Biochemist: The target is a Sphingomonas protein of the UDP-glucose/GDP-mannose dehydrogenase family, possibly a single domain: MNDGMAKWVAKDVHDWHKTGAGRILVLGLAFKQDVPDLRNSKIADLIAAFRNLGHQVDVHDPIVSPAEALREHGLEMILAPSDTYDLIVLAVPHRELLREFGRFAKLLATGGSIVDLKNALATSGQTPAGVKLWTM

The starting design is an 86-residue minibinder: MTEYEALRELLRDLQEWLREQGYKRRDARRIANRALVAKEEGIEFGEEERREIRERLGFSDELIEALARFADEEFERFLEWRRRRR

Modelled complex:
């Protein structure tokens, strides 16, 4: 995902969801699945794009150093998300995130939607029933 | 119990302890999250770290002082409180 694509994805998701600005949980900040490297990650651009549209965005990545997230991207990492979210974005589908996805899905508000950037939920047989799904 | 579930329970208990100290729910969450990040990463709240979280994360001065006091002076009290709650 390049810089221009991050803005287009954020806008398309925002318009598709149709409920205006809300709370978003972004799962995954690393550059690559299962690698704890934040350099060149474009997920930070996606997060900024959602925030520019008025969303409150929390970020969780269980394999990435919170200190590095702050240093490299100015992002506060949430260690254990516990809020209710209007959108949950599976941005980087680390194995640990997929293993725990059912727990994250329970954080969806009524009418909340899931964004699966890499179509990882279908590939792993975890597509949630009865929830709107956006994928690229 | 998984490592993630243990972390969630610790964060929940810490937020409860902070709420008992009078912090609002959102502030308690931010303090708890940041304090445990600092503990796991070995971060101390000297002037450079305080400036960074104020400028980059938007923490108010009052919240920074609460965070630093917790990290420097109150973490062991929290752990003792937590142990007593069996």

What is the site like?

Structural biologist: It centres on the target's helical P66, A67 and L70 and a loop running from G74 to D83, with R103 and F104 on another helix. Hydrophobic and charged side chains intermingle there. All structures and binding effects here are computed, not measured, and may be mistaken.

Biochemist: The starting design has no reliable pose, so no contacts to go on. Do E3R and L7N, in binder helix 1, give the target a stronger partner?

Structural biologist: Yes, a far stronger one is predicted, and this becomes the running best. N7 grazes target A80 and R3 makes no lasting contact, which hardly explains the gain.

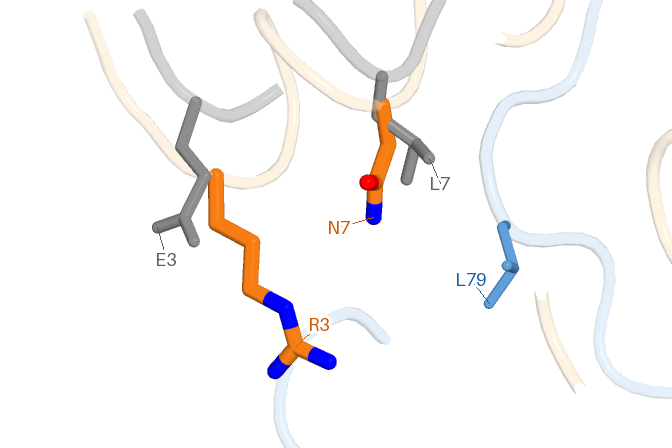
L7N and E3R near target L79, with old side chains gray, new ones orange and target residues blue. Dashes in these pictures mark polar contacts in a single prediction; a bond that most other predictions lack is treated as absent in the text.

Biochemist: Binder N7 grazes target A80, and L57 in helix 3 rests on target L70 and E76. What consequence do N7D and L57R have?

Structural biologist: Predicted binding becomes far weaker, with no dependable pose. A charge at 57 may spoil hydrophobic packing, though N7D could also contribute.

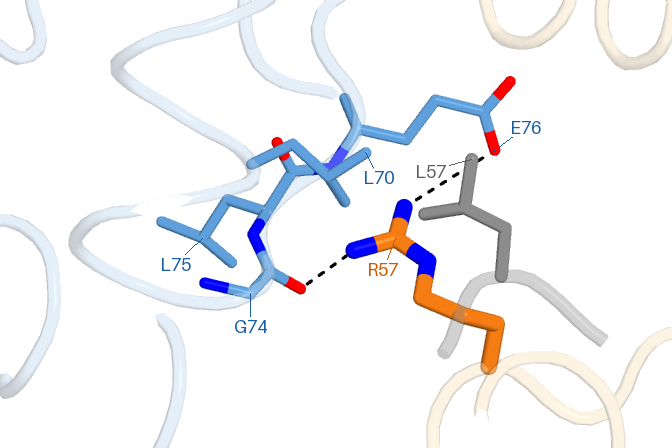
L57R beside target L70, G74, L75 and E76.

Biochemist: Binder R8 lies against target A80 and R103, Q15 brushes target S82, and R56 meets target L70 and hydrogen-bonds to its backbone. Would R8D, Q15N and R56L leave binding unaffected?

Structural biologist: No, modelled binding drops sharply, and the placement becomes uncertain. Removing a positive charge near target R103 sounds helpful, but the arginines' reach and hydrogen bonding may matter more.

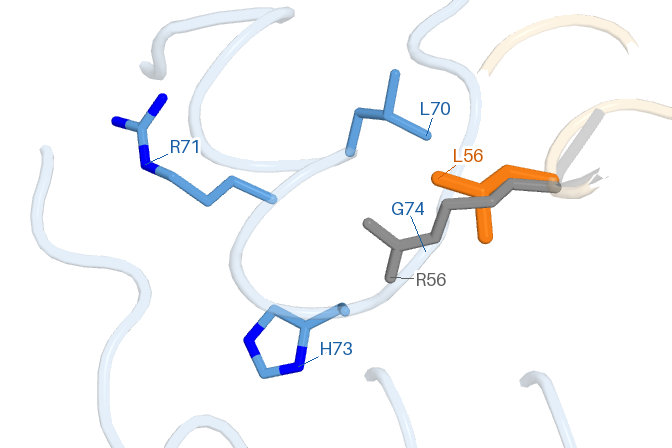
R56L, overlaid on the earlier design's pose, near target L70, R71, H73 and G74.

Biochemist: Y4 in helix 1 contacts target H60, A80, E100, R103 and F104, while V37 in helix 2 meets target P66 and L79. Do Y4L and V37I make a stronger partner?

Structural biologist: Yes, by prediction, and both swaps are kept. L4 touches target E96 and E100, and I37 retains valine's partners. Isoleucine may fill that hydrophobic patch better, but neither swap is tested alone.

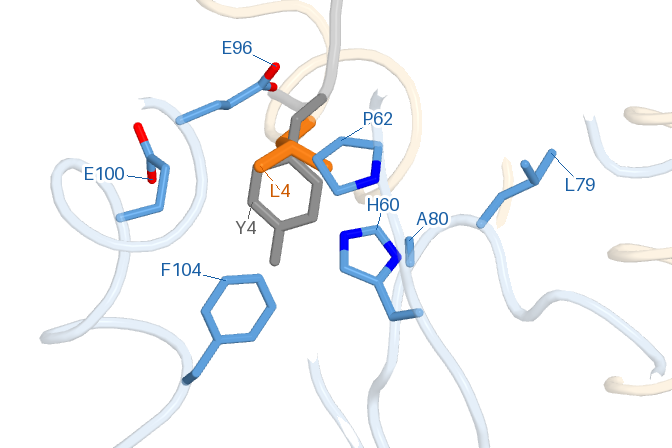
Y4L among target H60, A80, E96, E100 and F104.

Biochemist: Binder E41 hydrogen-bonds to target S65 and the A67 backbone, Q15 brushes target S82, and L57 covers target L70 and E76. What do Q15R, E41R and L57A do?

Structural biologist: Expected binding becomes much weaker, and no pose is convincing. Reversing the charge at 41 or shrinking the side chain at 57 could each be responsible.

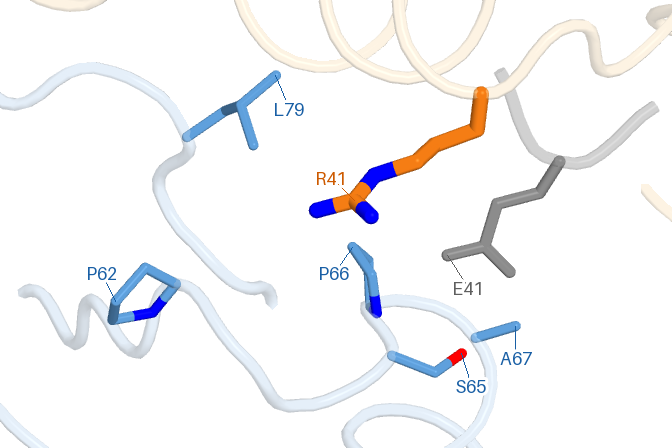
E41R near target S65, P66, A67 and L79.

Biochemist: Binder T2, in a loop, skims target E100; L11 sits on target L79 and A80; R34 just reaches target L70 and E76. Is binding unaffected by T2S, L11W and R34W?

Structural biologist: No, computed binding rises, and all three carry forward. S2 skims target E100 and R103, W11 covers target I78 and A80, and W34 lies on target L70 and E76, hydrogen-bonding to the latter. Binder L4 shifts onto target A80, R103 and F104. The broad tryptophan rings plausibly suit these partly hydrophobic surfaces.

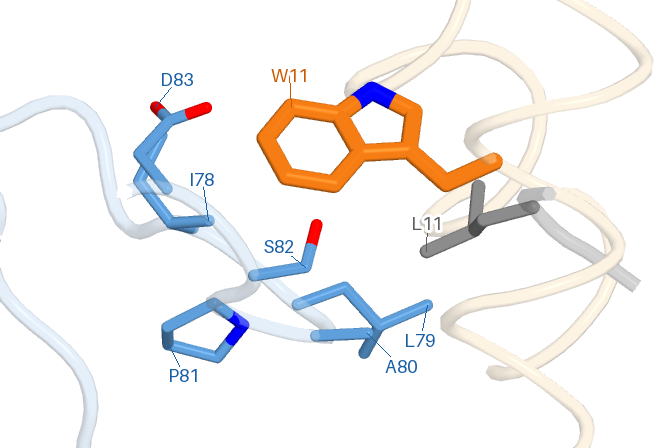
L11W along target I78, L79 and A80.

Biochemist: Neither F45 in a binder loop nor E62 in helix 4 steadily touches the target. Do F45L and E62R give it a stronger partner?

Structural biologist: Yes, in the model, so both join the running best. Neither new residue makes steady contact, although binder E41 gains packing against target L79. Any effect is presumably indirect.

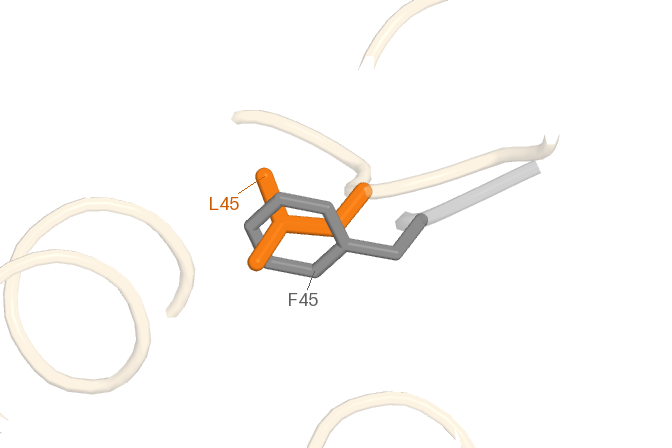
F45L, with no target residue close enough to draw.

Biochemist: Binder S2 skims target E100 and R103, and L36 in helix 2 leans on target L79. What follows from S2G and L36I?

Structural biologist: Binding is predicted to become far weaker. G2 loses contact, while I36 still meets target L79. Binder R8 loses target L107 and its hydrogen bond to the R103 backbone, and E41 leaves target L79. Glycine's flexibility or isoleucine's branching might shift the helices.

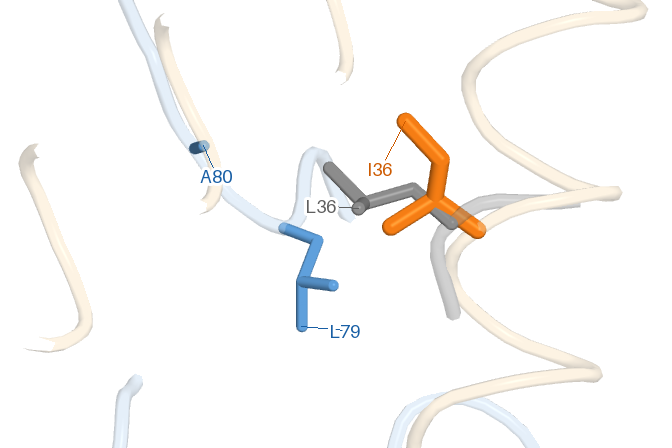
L36I beside target L79 and A80.

Biochemist: Binder L36 leans on target L79, while R56 contacts target L70 and G74 and hydrogen-bonds to the L70 and R71 backbone. Would L36Y and R56I leave binding as it is?

Structural biologist: No, predicted binding falls steeply, without a trustworthy pose. Tyrosine may be too bulky, and an isoleucine side chain cannot donate hydrogen bonds.

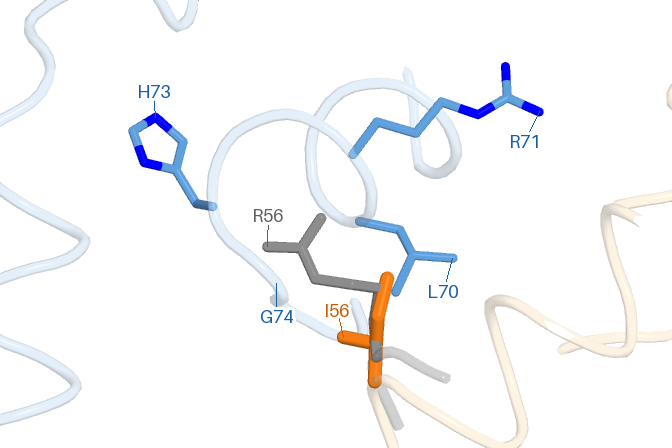
R56I near target L70, R71, H73 and G74.

Biochemist: Binder L4 nestles against target A80, R103 and F104, and E41 against target L79. Do L4A and E41S make a stronger partner?

Structural biologist: No, a weaker one is expected. Neither short side chain holds a contact, and binder E5 loses its salt bridge to target R103. They probably lack the necessary reach.

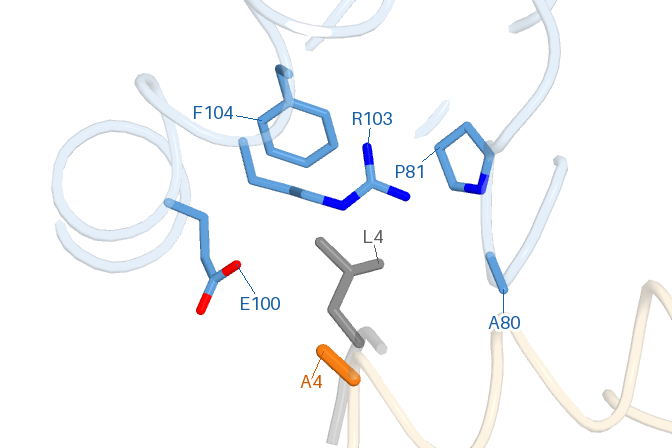
L4A facing target A80, R103 and F104.

Biochemist: Beside that same L4 patch, binder E5 pairs with target R103, and in helix 2, R30 pairs with target E76. How do L4M, E5F and R30L affect binding?

Structural biologist: It becomes far weaker in the prediction, with no settled placement. Replacing salt-bridging residues with hydrophobic ones is a plausible cause, though methionine may contribute.

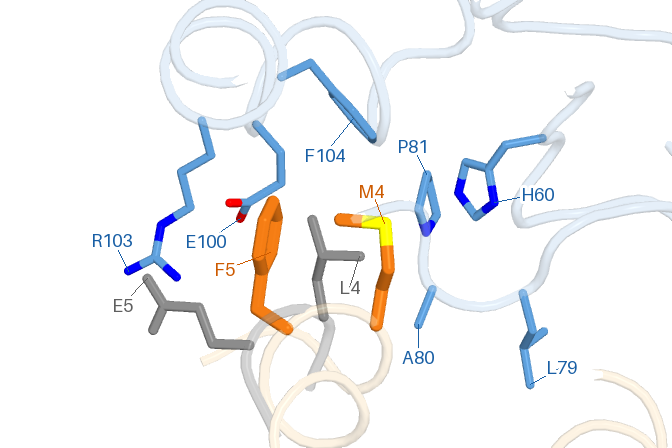
L4M and E5F near target A80, E100, R103 and F104.

Biochemist: Binder W34 engages target L70 and E76, and R56 engages target L70, R71 and G74. Is it true that W34L and R56S change nothing?

Structural biologist: No, computed binding drops greatly, and the pose is unreliable. Both swaps shrink side chains that pack and hydrogen-bond, perhaps uncovering target L70.

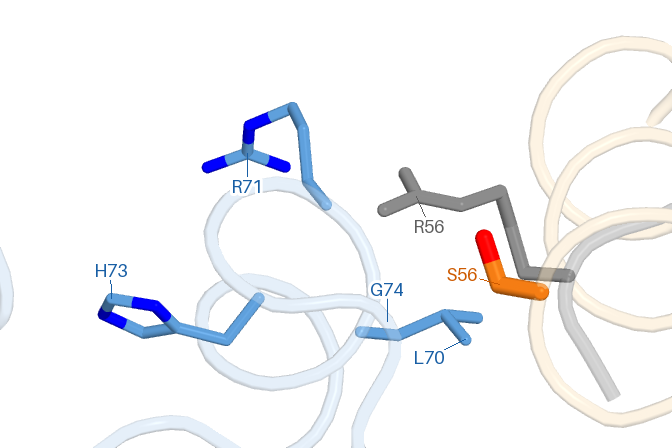
R56S, overlaid on the earlier design's pose, beside target L70, R71 and G74.

Biochemist: R29 in helix 2 forms salt bridges with target D58 and D83, close to the like-charged target R23. E52 in helix 3 touches target L70. Do R29Y and E52L give a stronger partner?

Structural biologist: No, the variant is predicted weaker. Y29 hydrogen-bonds to target D58 and rests on I78, while L52 stays on target L70. Neutral tyrosine probably cannot make up for the salt bridges.

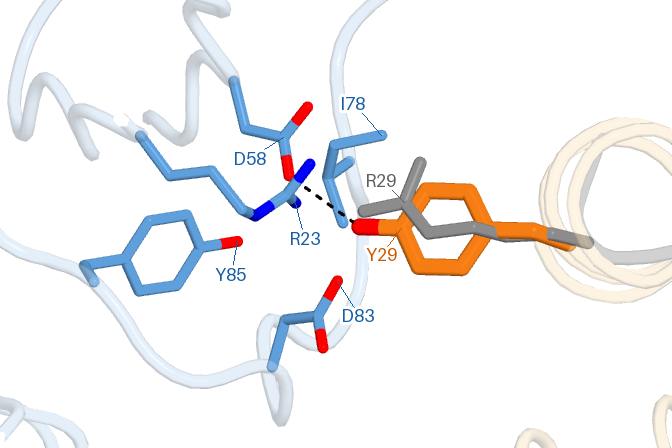
R29Y among target R23, D58, I78 and D83.

Biochemist: Binder E52 touches target L70, and L63 in helix 4 has no stable contact. What consequence does E52L have alongside L63Q?

Structural biologist: Modelled binding becomes stronger, and both are kept. L52 meets target L70 and R71, and Q63 stays unengaged. Binder I53 gains target L70, while R56 loses that packing and its backbone hydrogen bonds. Hydrophobic cover may suit this spot, which also points to R29Y as the previous variant's likelier liability.

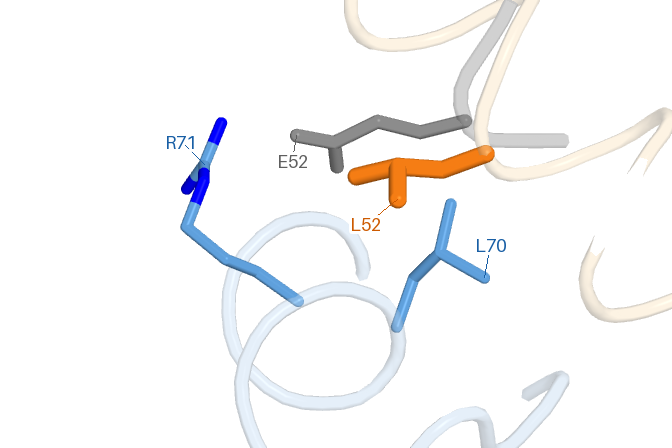
E52L against target L70 and R71.

Biochemist: Binder N7 brushes target L79 and A80, and R29 still bridges target D58 and D83. Would N7H and R29N leave binding unaffected?

Structural biologist: No, it is expected to drop. H7 settles on target L79, but N29 has no steady partner. That again suggests the two aspartates favor a long, positive side chain.

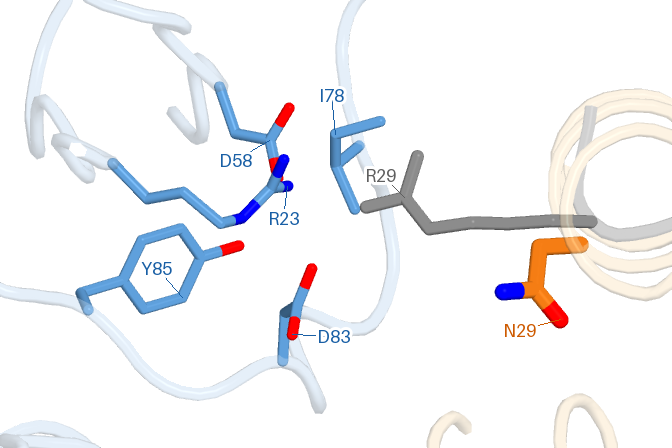
R29N near target R23, D58 and D83.

Biochemist: Binder L4 sits on target A80, R103 and F104. N33 in helix 2 touches target I78 and hydrogen-bonds to the M77 and L79 backbone. Do L4K and N33F make a stronger partner?

Structural biologist: No, a far weaker one is predicted, with no credible pose. Phenylalanine cannot supply those hydrogen bonds, and lysine may be repelled by target R103; their shares are unresolved.

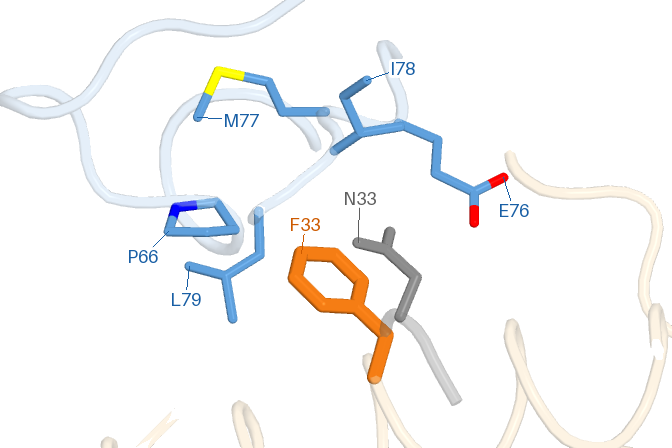
N33F beside target M77, I78 and L79.

Biochemist: Which design comes out best overall?

Structural biologist: The one carrying T2S, E3R, Y4L, L7N, L11W, R34W, V37I, F45L, E52L, E62R and L63Q. It has a confidently modelled interface and is predicted to bind far better than the start: MSRLEANRELWRDLQEWLREQGYKRRDARRIANWALIAKEEGIELGEEERRLIRERLGFSDRQIEALARFADEEFERFLEWRRRRR

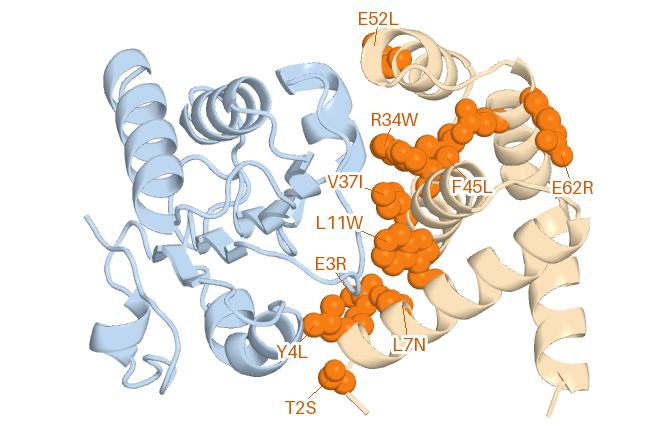
The final complex, with the target pale blue, the binder pale orange and side chains changed from the start as orange spheres.

Biochemist: So what does this target want from a binder?

Structural biologist: The predictions favor substantial hydrophobic side chains in three places. Binder L4 and W11 flank target A80; L36 and I37 cover target L79; and W34, L52, I53 and L57 surround target L70.

They also favor matched polar partners: binder E5 with target R103, R29 with target D58 and D83, and R30 with target E76. Binder R8 and N33 hydrogen-bond to the target's backbone.

They disfavor shortening or charging the hydrophobic contacts, removing the salt bridges, and replacing binder N33, L36 or R56. Since every variant combines swaps, each single-position preference remains an inference.